Minibinder design against a Mycobacteriaceae HNH endonuclease

The target was an HNH endonuclease from Mycobacteriaceae, or possibly one domain of it. Its binding site spanned several strands, their loops and a neighbouring helix, mixing exposed aromatic side chains with charged ones.

Target sequence: MIRREQQGRQELRKAQRTAAAEIASERGSYRPPRRNACRERSWESAADDANTVRLENRTWHLGKHLTEFVINAQVLTAEGWRTIEYVDCCHGSCHHHPQNGADPRHIARLDAIQDVTEAFRLAQDLMYERLRIIRR

Starting binder, a helical design of 93 residues: RDLRRELERRLREFQDIHKEMERDLASDDFDDDDFDEELLLLLSEFGRERAELNRVVGRILRGDSGSYREYRRLYRELQGLVRRFERWRERRR

Backbone model:
Amino acid sequence: MIRREQQGRQELRKAQRTAAAEIASERGSYRPPRRNACRERSWESAADDANTVRLENRTWHLGKHLTEFVINAQVLTAEGWRTIEYVDCCHGSCHHHPQNGADPRHIARLDAIQDVTEAFRLAQDLMYERLRIIRR
Amino acid sequence: RDLRRELERRLREFQDIHKEMERDLASDDFDDDDFDEELLLLLSEFGRERAELNRVVGRILRGDSGSYREYRRLYRELQGLVRRFERWRERRR
């Protein structure tokens, strides 16, 4: 005979397994090479007319292949530019890290190096939309 | 009304082109350092001019019709930079 407490624990464990399976399905097998083996590029994109909000883009390449990127949404403070949100690639997935420190949100699954370029396009679109919202 | 929509449409068009420049700089078809430097310089120049156009359009939409001359100059300059980007793309294979 199953007690109410056992039923509650079973329901919780089931929900936890479902959440873990969803997270695992978001992660692909791609792992980038070490950054120090890659050529890095960096540039900024102003988002407002006063140049107080911007994107900072960092990309890494091995040969002609894009291997990794970071896109930082930044605001200008008295101490200089401060990153408030960003997108990066880790553990076979590209994630958006929101300003409030909430859990990262999935953007793209990375199974092979060829997936990184499309992930960059998706991340770029997301971050330009984030800047529009941050400005307002 | 039609002016606001048209100016905003043109700003969006230039933003889209700027995003294409960034995508090309990040692409995996890229293995010539001279093309890297040319695109990076073009991206920097286009971004600066686009930011200035945003400022001028803002003034026009707030009623400063005296800024329309500066708008036209910047628009033409940005169109020229778009043509340079298109030529750069044609040379890249």

All structures were computed, and each effect came from comparing predicted interfaces rather than from measurement. Every variant was made from the best design so far and judged against it. Residues belong to the binder unless marked as the target's.

1. Arg12→Glu changed a first-helix residue with no steady contact, and Asp28→Asn a loop residue that touched target His65 and hydrogen-bonded to target Thr117. The pair was predicted to bind better and was kept. Glu12 made no steady contact and Asn28 only grazed target His61, whose new hydrogen bond was with the Ala26 backbone. The contacts did not clearly explain the gain.

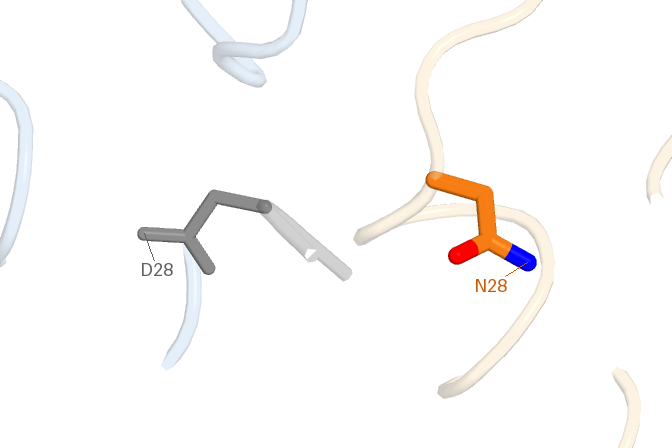
Asp28→Asn, with no target residue near enough to draw; close-ups show old side chains in gray, new ones in orange and target residues in blue. Dashes in these pictures mark polar contacts in a single prediction; only those that persist from model to model count as bonds in the text.

2. Gln15→Met altered a residue lying against target Tyr128, Leu40→Phe a second-helix residue against target Arg41, and Val82→Thr a third-helix residue outside the interface. The modelled interaction got stronger, and all three were carried forward. Met15 and Phe40 kept those partners while the binder shifted, adding salt bridges from Asp36 and Glu37 to target Arg39 and Arg41, respectively. Methionine suits an aromatic face and phenylalanine can stack on arginine, though neither was tested alone.

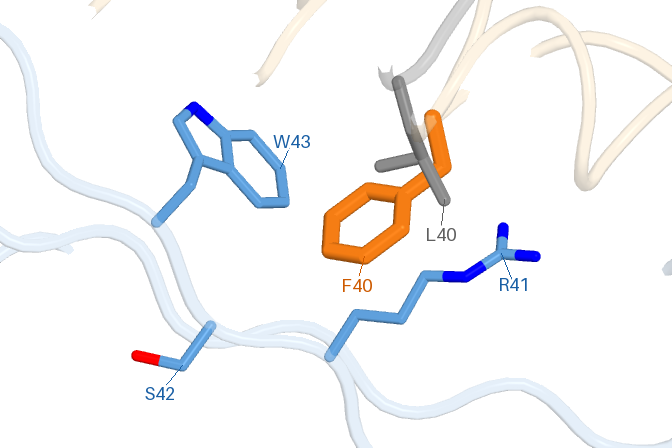
Leu40→Phe beside target Arg41, Ser42 and Trp43.

3. Arg50→Phe and Arg55→Leu both lay in the second helix. Arg50 had hydrogen-bonded to target Ser45 and the backbone of target Ala46, while Arg55 brushed target Asp49 and Asn51. The substitutions were predicted to destabilize the complex. Leu55 rested on target Ala50, but Phe50 could not donate hydrogen bonds, the likelier cost.

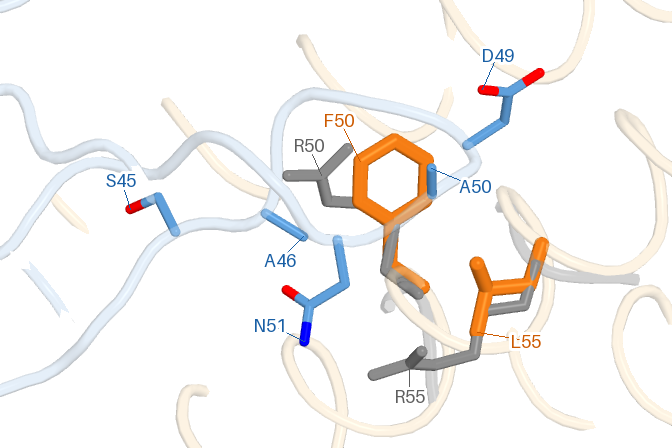
Arg50→Phe and Arg55→Leu near target Ser45, Ala46, Asp49 and Ala50.

4. Lys19→Pro and Leu25→Pro fell in the first helix. Lys19 had lain against target Gln124 and Tyr128 and formed a salt bridge with target Asp125; Leu25 had touched target Arg41 and Trp43. Predicted binding was far worse, and the binder could not be placed reliably. Proline lacks a backbone NH, so two of them probably disrupted this helix.

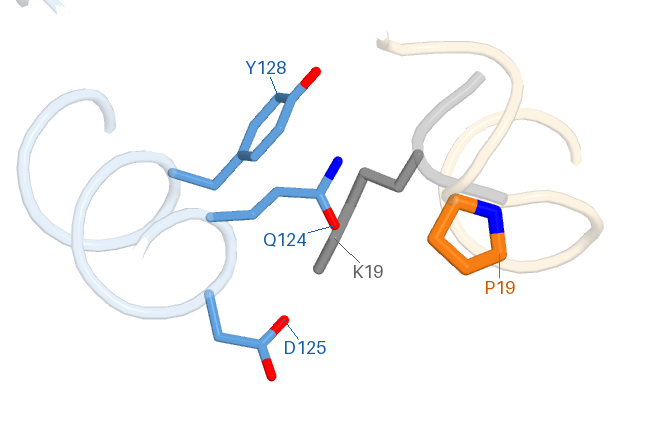
Lys19→Pro laid onto the earlier pose, with target Gln124, Asp125 and Tyr128.

5. Phe40→Asn replaced the ring on target Arg41, and Ala51→Arg a residue just reaching target Ala46. Together they were expected to hurt. Arg51 settled against target Ala46, but Asn40 had no steady partner, and the Glu37 salt bridge to target Arg41 disappeared. A looser hold on that arginine may have been responsible.

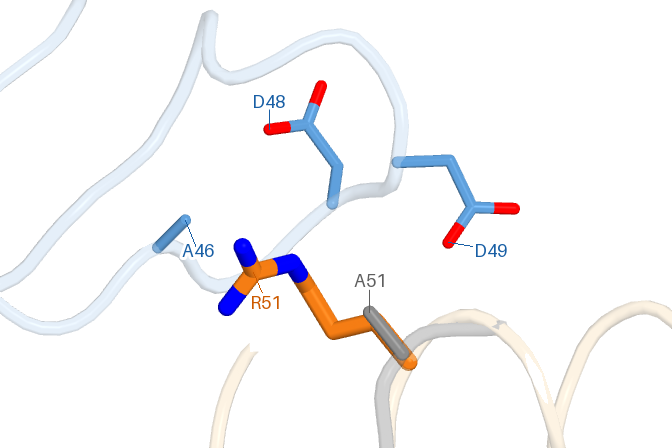
Ala51→Arg near target Ala46, Asp48 and Asp49.

6. Arg50→Met, Asn54→Pro and Arg55→Met changed the hydrogen-bond donor to target Ser45 and Ala46, plus two residues skimming the loop around target Asp49. The modelled interaction got much weaker. Pro54 and Met55 both met target Asp49, but Met50 lost contact. Missing hydrogen bonds and a proline within the second helix were both plausible causes.

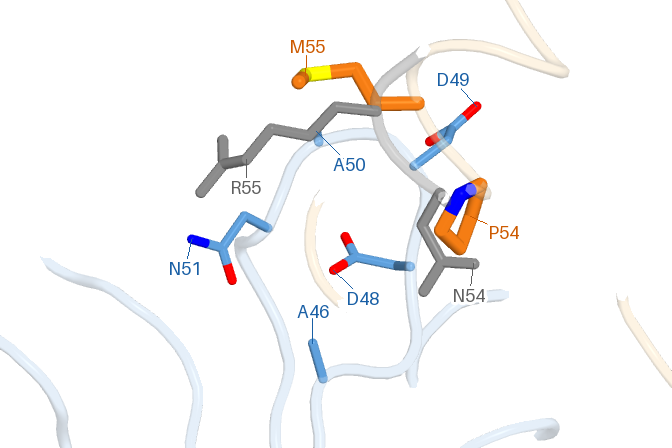
Asn54→Pro and Arg55→Met facing target Ala46, Asp48 and Asp49.

7. Lys19→Pro again replaced the partner of target Asp125, this time with Arg55→Ala at the edge of the target's Asp49 loop. This was predicted to diminish binding severely, and no dependable pose emerged. Since Arg55 had made so little contact, the proline was the stronger suspect.

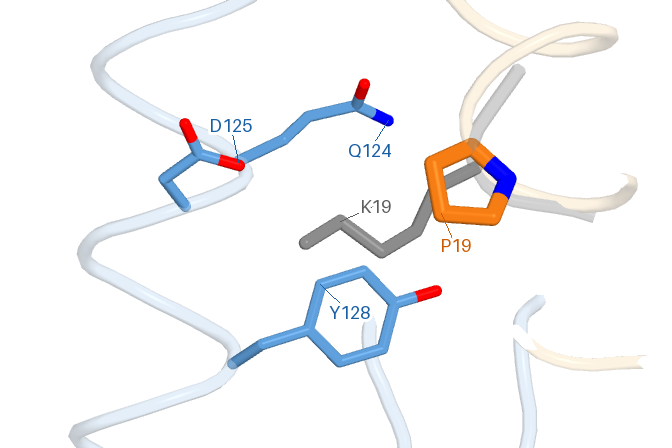
Lys19→Pro with target Gln124, Asp125 and Tyr128.

8. Leu25→Thr and Phe40→Asp changed two residues resting on target Arg41, with Leu25 also on target Trp43. Predicted binding was essentially unchanged, and the variant was not kept. Thr25 still reached target Trp43, and Asp40 paired with target Arg41. That new salt bridge may have been offset by those lost from Asp36 and Glu37.

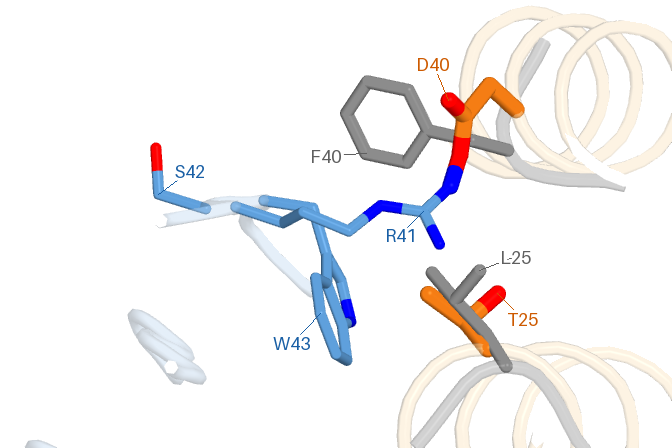
Leu25→Thr and Phe40→Asp beside target Arg41, Ser42 and Trp43.

9. Glu22→Leu replaced a residue hydrogen-bonded to target Trp43, Gln124 and Tyr128, and Leu25→Phe enlarged its neighbour on target Arg41 and Trp43. The pair was predicted to destabilize the complex greatly, leaving its arrangement uncertain. Leucine could not sustain the polar network linking the target's strand and helix, and phenylalanine may have been too bulky.

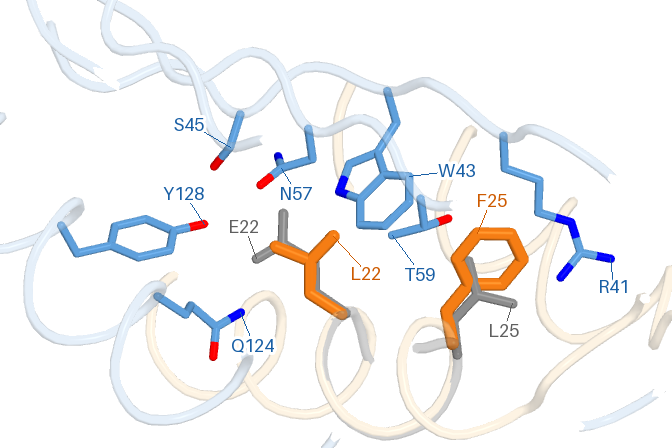
Glu22→Leu and Leu25→Phe laid onto the earlier pose, with target Arg41, Trp43, Gln124 and Tyr128.

10. Arg23→Ile, Phe30→Leu, Glu37→Tyr and Arg50→Lys came together. Arg23 had bonded to target Gln124 and Asp125, loop residue Phe30 had grazed target Lys64, Glu37 had paired with target Arg41, and Arg50 had held target Ser45 and Ala46. The variant was predicted to bind worse. In a shifted pose, Ile23 lay on target Phe120 and Arg121, Leu30 brushed target Arg41, Tyr37 lost contact, and Lys50 paired with target Asp48. These contacts apparently did not repay the polar ones lost.

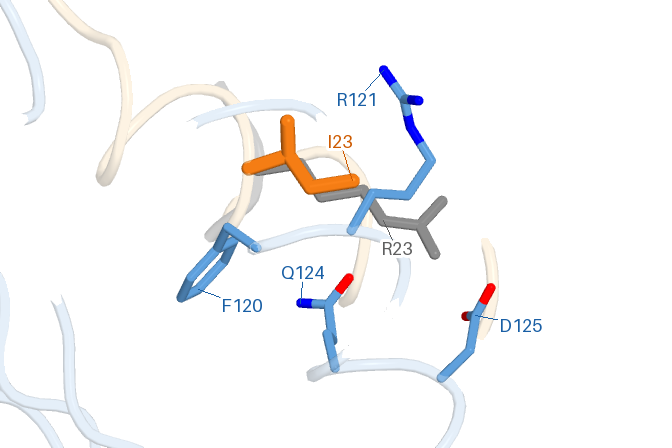
Arg23→Ile against target Phe120, Arg121, Gln124 and Asp125.

11. Arg23→Ser, Asp36→Tyr and Arg62→Asn each replaced a salt-bridging residue: Arg23 had paired with target Asp125, Asp36 with target Arg39 and Arg41, and Arg62 with target Asp49. A large drop in binding was predicted. Ser23 hydrogen-bonded to target Arg121, Tyr36 leaned on target Arg41, and Asn62 had no steady partner. Losing so many charge pairs at once probably mattered.

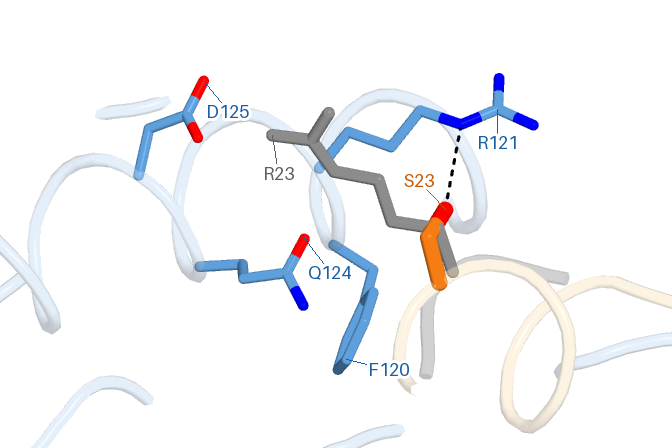
Arg23→Ser near target Arg121, Gln124 and Asp125.

12. Leu25→Glu put a charge where leucine had met target Arg41 and Trp43, and Arg50→Tyr replaced the donor to target Ser45 and Ala46. The modelled interaction got weaker. Glu25 formed a salt bridge with target Arg41 and still touched target Trp43, but Tyr50 only skimmed target Ala46. The loss of Arg50's hydrogen bonds was again a likely cause.

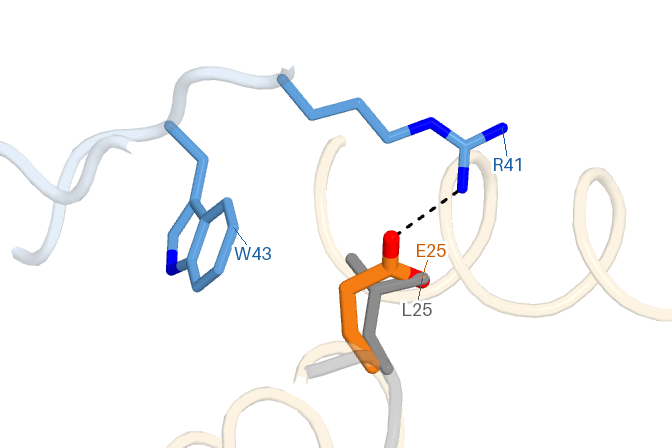
Leu25→Glu beside target Arg41 and Trp43.

13. Arg23→Gln, Leu25→Phe and Ala51→Phe changed residues facing target Asp125, Trp43 and Ala46, respectively. They were expected to hurt badly, and the model gave no trustworthy placement. The same happened in the other variant carrying Phe25, which suggested crowding there, although Arg23's charge was also gone.

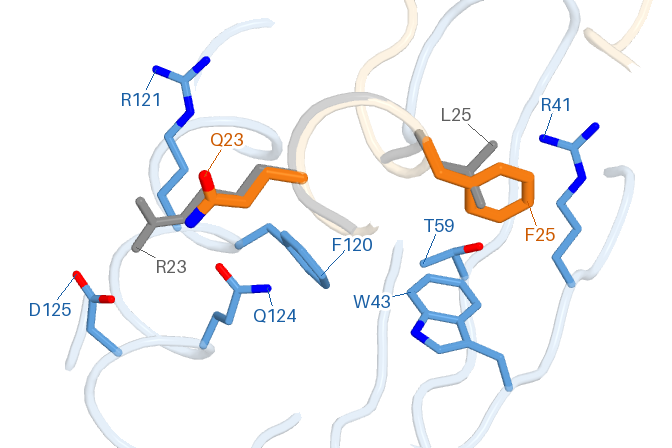
Arg23→Gln and Leu25→Phe laid onto the earlier pose, with target Arg41, Trp43, Gln124 and Asp125.

14. His18→Leu replaced a first-helix residue hydrogen-bonded to target Ser45, Ser27→Asn a loop residue on target Thr117, and Arg55→Ile one bordering target Asp49. This variant was predicted to bind far worse. Asn27 stayed on target Thr117 and Ile55 met target Asp49, but Leu18 made only glancing contacts, and Arg50's hydrogen bonds vanished. The target's polar strand edge probably suited leucine poorly.

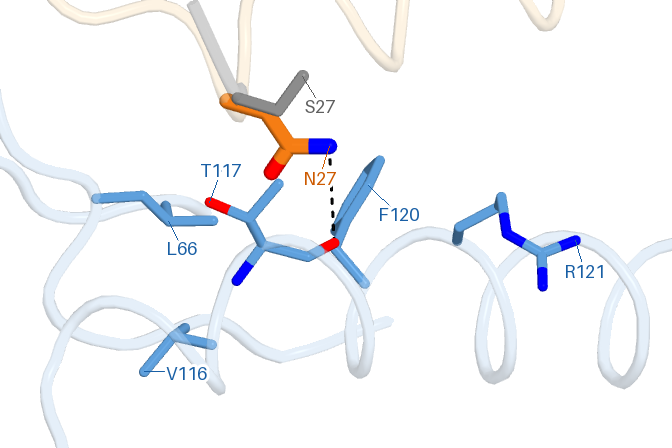
Ser27→Asn near target Leu66, Thr117 and Phe120.

15. His18→Gln revisited the residue on target Ser45, while Asp33→Glu lengthened a second-helix residue barely reaching target Arg39. The pair was predicted to boost binding and was kept. Glu33 stayed marginal, whereas Gln18 lay on target Ser45 and hydrogen-bonded to the backbone of target Glu44. Glu12 and Asp16 also gained salt bridges to target Arg135 and Arg132, respectively, so the flexible amide may have let the first helix seat better.

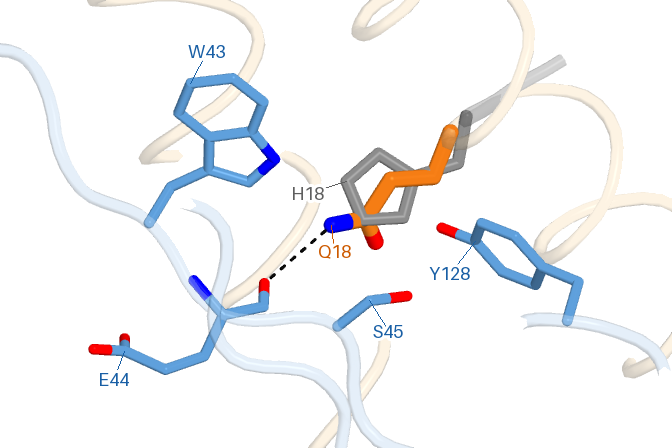
His18→Gln with target Trp43, Glu44, Ser45 and Tyr128.

16. Leu11→Gln, Ala26→Val, Asp36→Arg and Arg55→Val came together. Leu11 had lacked a steady contact, Ala26 had met target His61 and Phe120, Asp36 had paired with target Arg39 and Arg41, and Arg55 had brushed the target's Asp49 loop. The set was predicted to stabilize the complex and was kept. Gln11 hydrogen-bonded to target Asp49, Val26 nestled against target Leu66 and Phe120, and Val55 stayed peripheral. Arg36 bonded to target His61 and the backbone of target Lys64. It also sat near target Arg41, a repulsion perhaps eased by Glu33's new salt bridge to that residue.

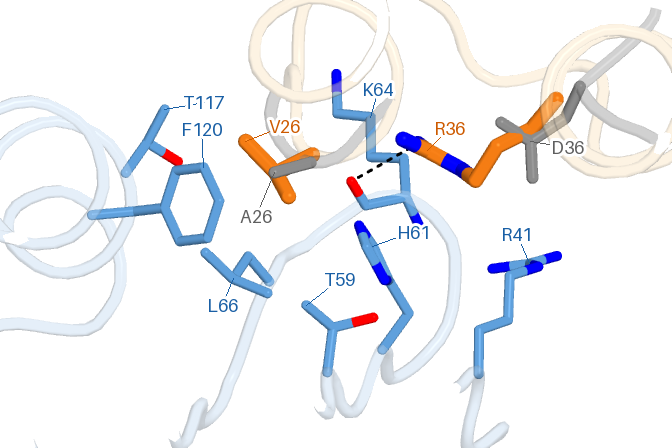
Ala26→Val and Asp36→Arg among target Arg41, His61, Lys64, Leu66 and Phe120.

The best design was variant 16, which also carried the substitutions of variants 1, 2 and 15. It was predicted to bind far better than the start, with a confidently modelled interface.

Final sequence: RDLRRELERRQEEFMDIQKEMERDLVSNDFDDEDFREELFLLLSEFGRERAELNVVVGRILRGDSGSYREYRRLYRELQGLTRRFERWRERRR

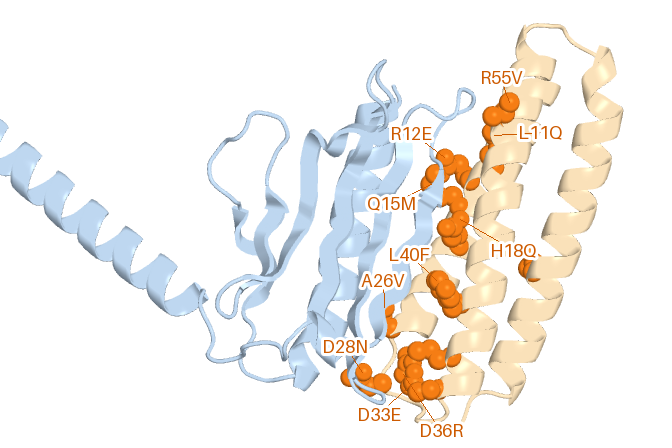
The final complex, with the target in pale blue, the binder in pale orange and side chains differing from the start as orange spheres.

Because substitutions always came in groups, individual preferences remained inferences. The predictions favored an unbroken first helix with Glu22 bonding to target Trp43, Gln124 and Tyr128, and with Lys19 and Arg23 facing target Asp125. They favored acidic residues at 12 and 16 toward target Arg132 and Arg135, and at 33 and 37 toward target Arg39 and Arg41. Gln18 and Arg50 suited the target's strand edge, with Gln11 and Arg36 adding hydrogen bonds on either flank. Nonpolar contact came from Met15 on target Tyr128, Leu25 on target Trp43, Val26 on target Leu66 and Phe120, and Phe40 on target Arg41. The predictions disfavored variants with helical prolines, an aromatic ring at 25, leucine at 18 or 22, or any tested replacement of Arg23 or Arg50.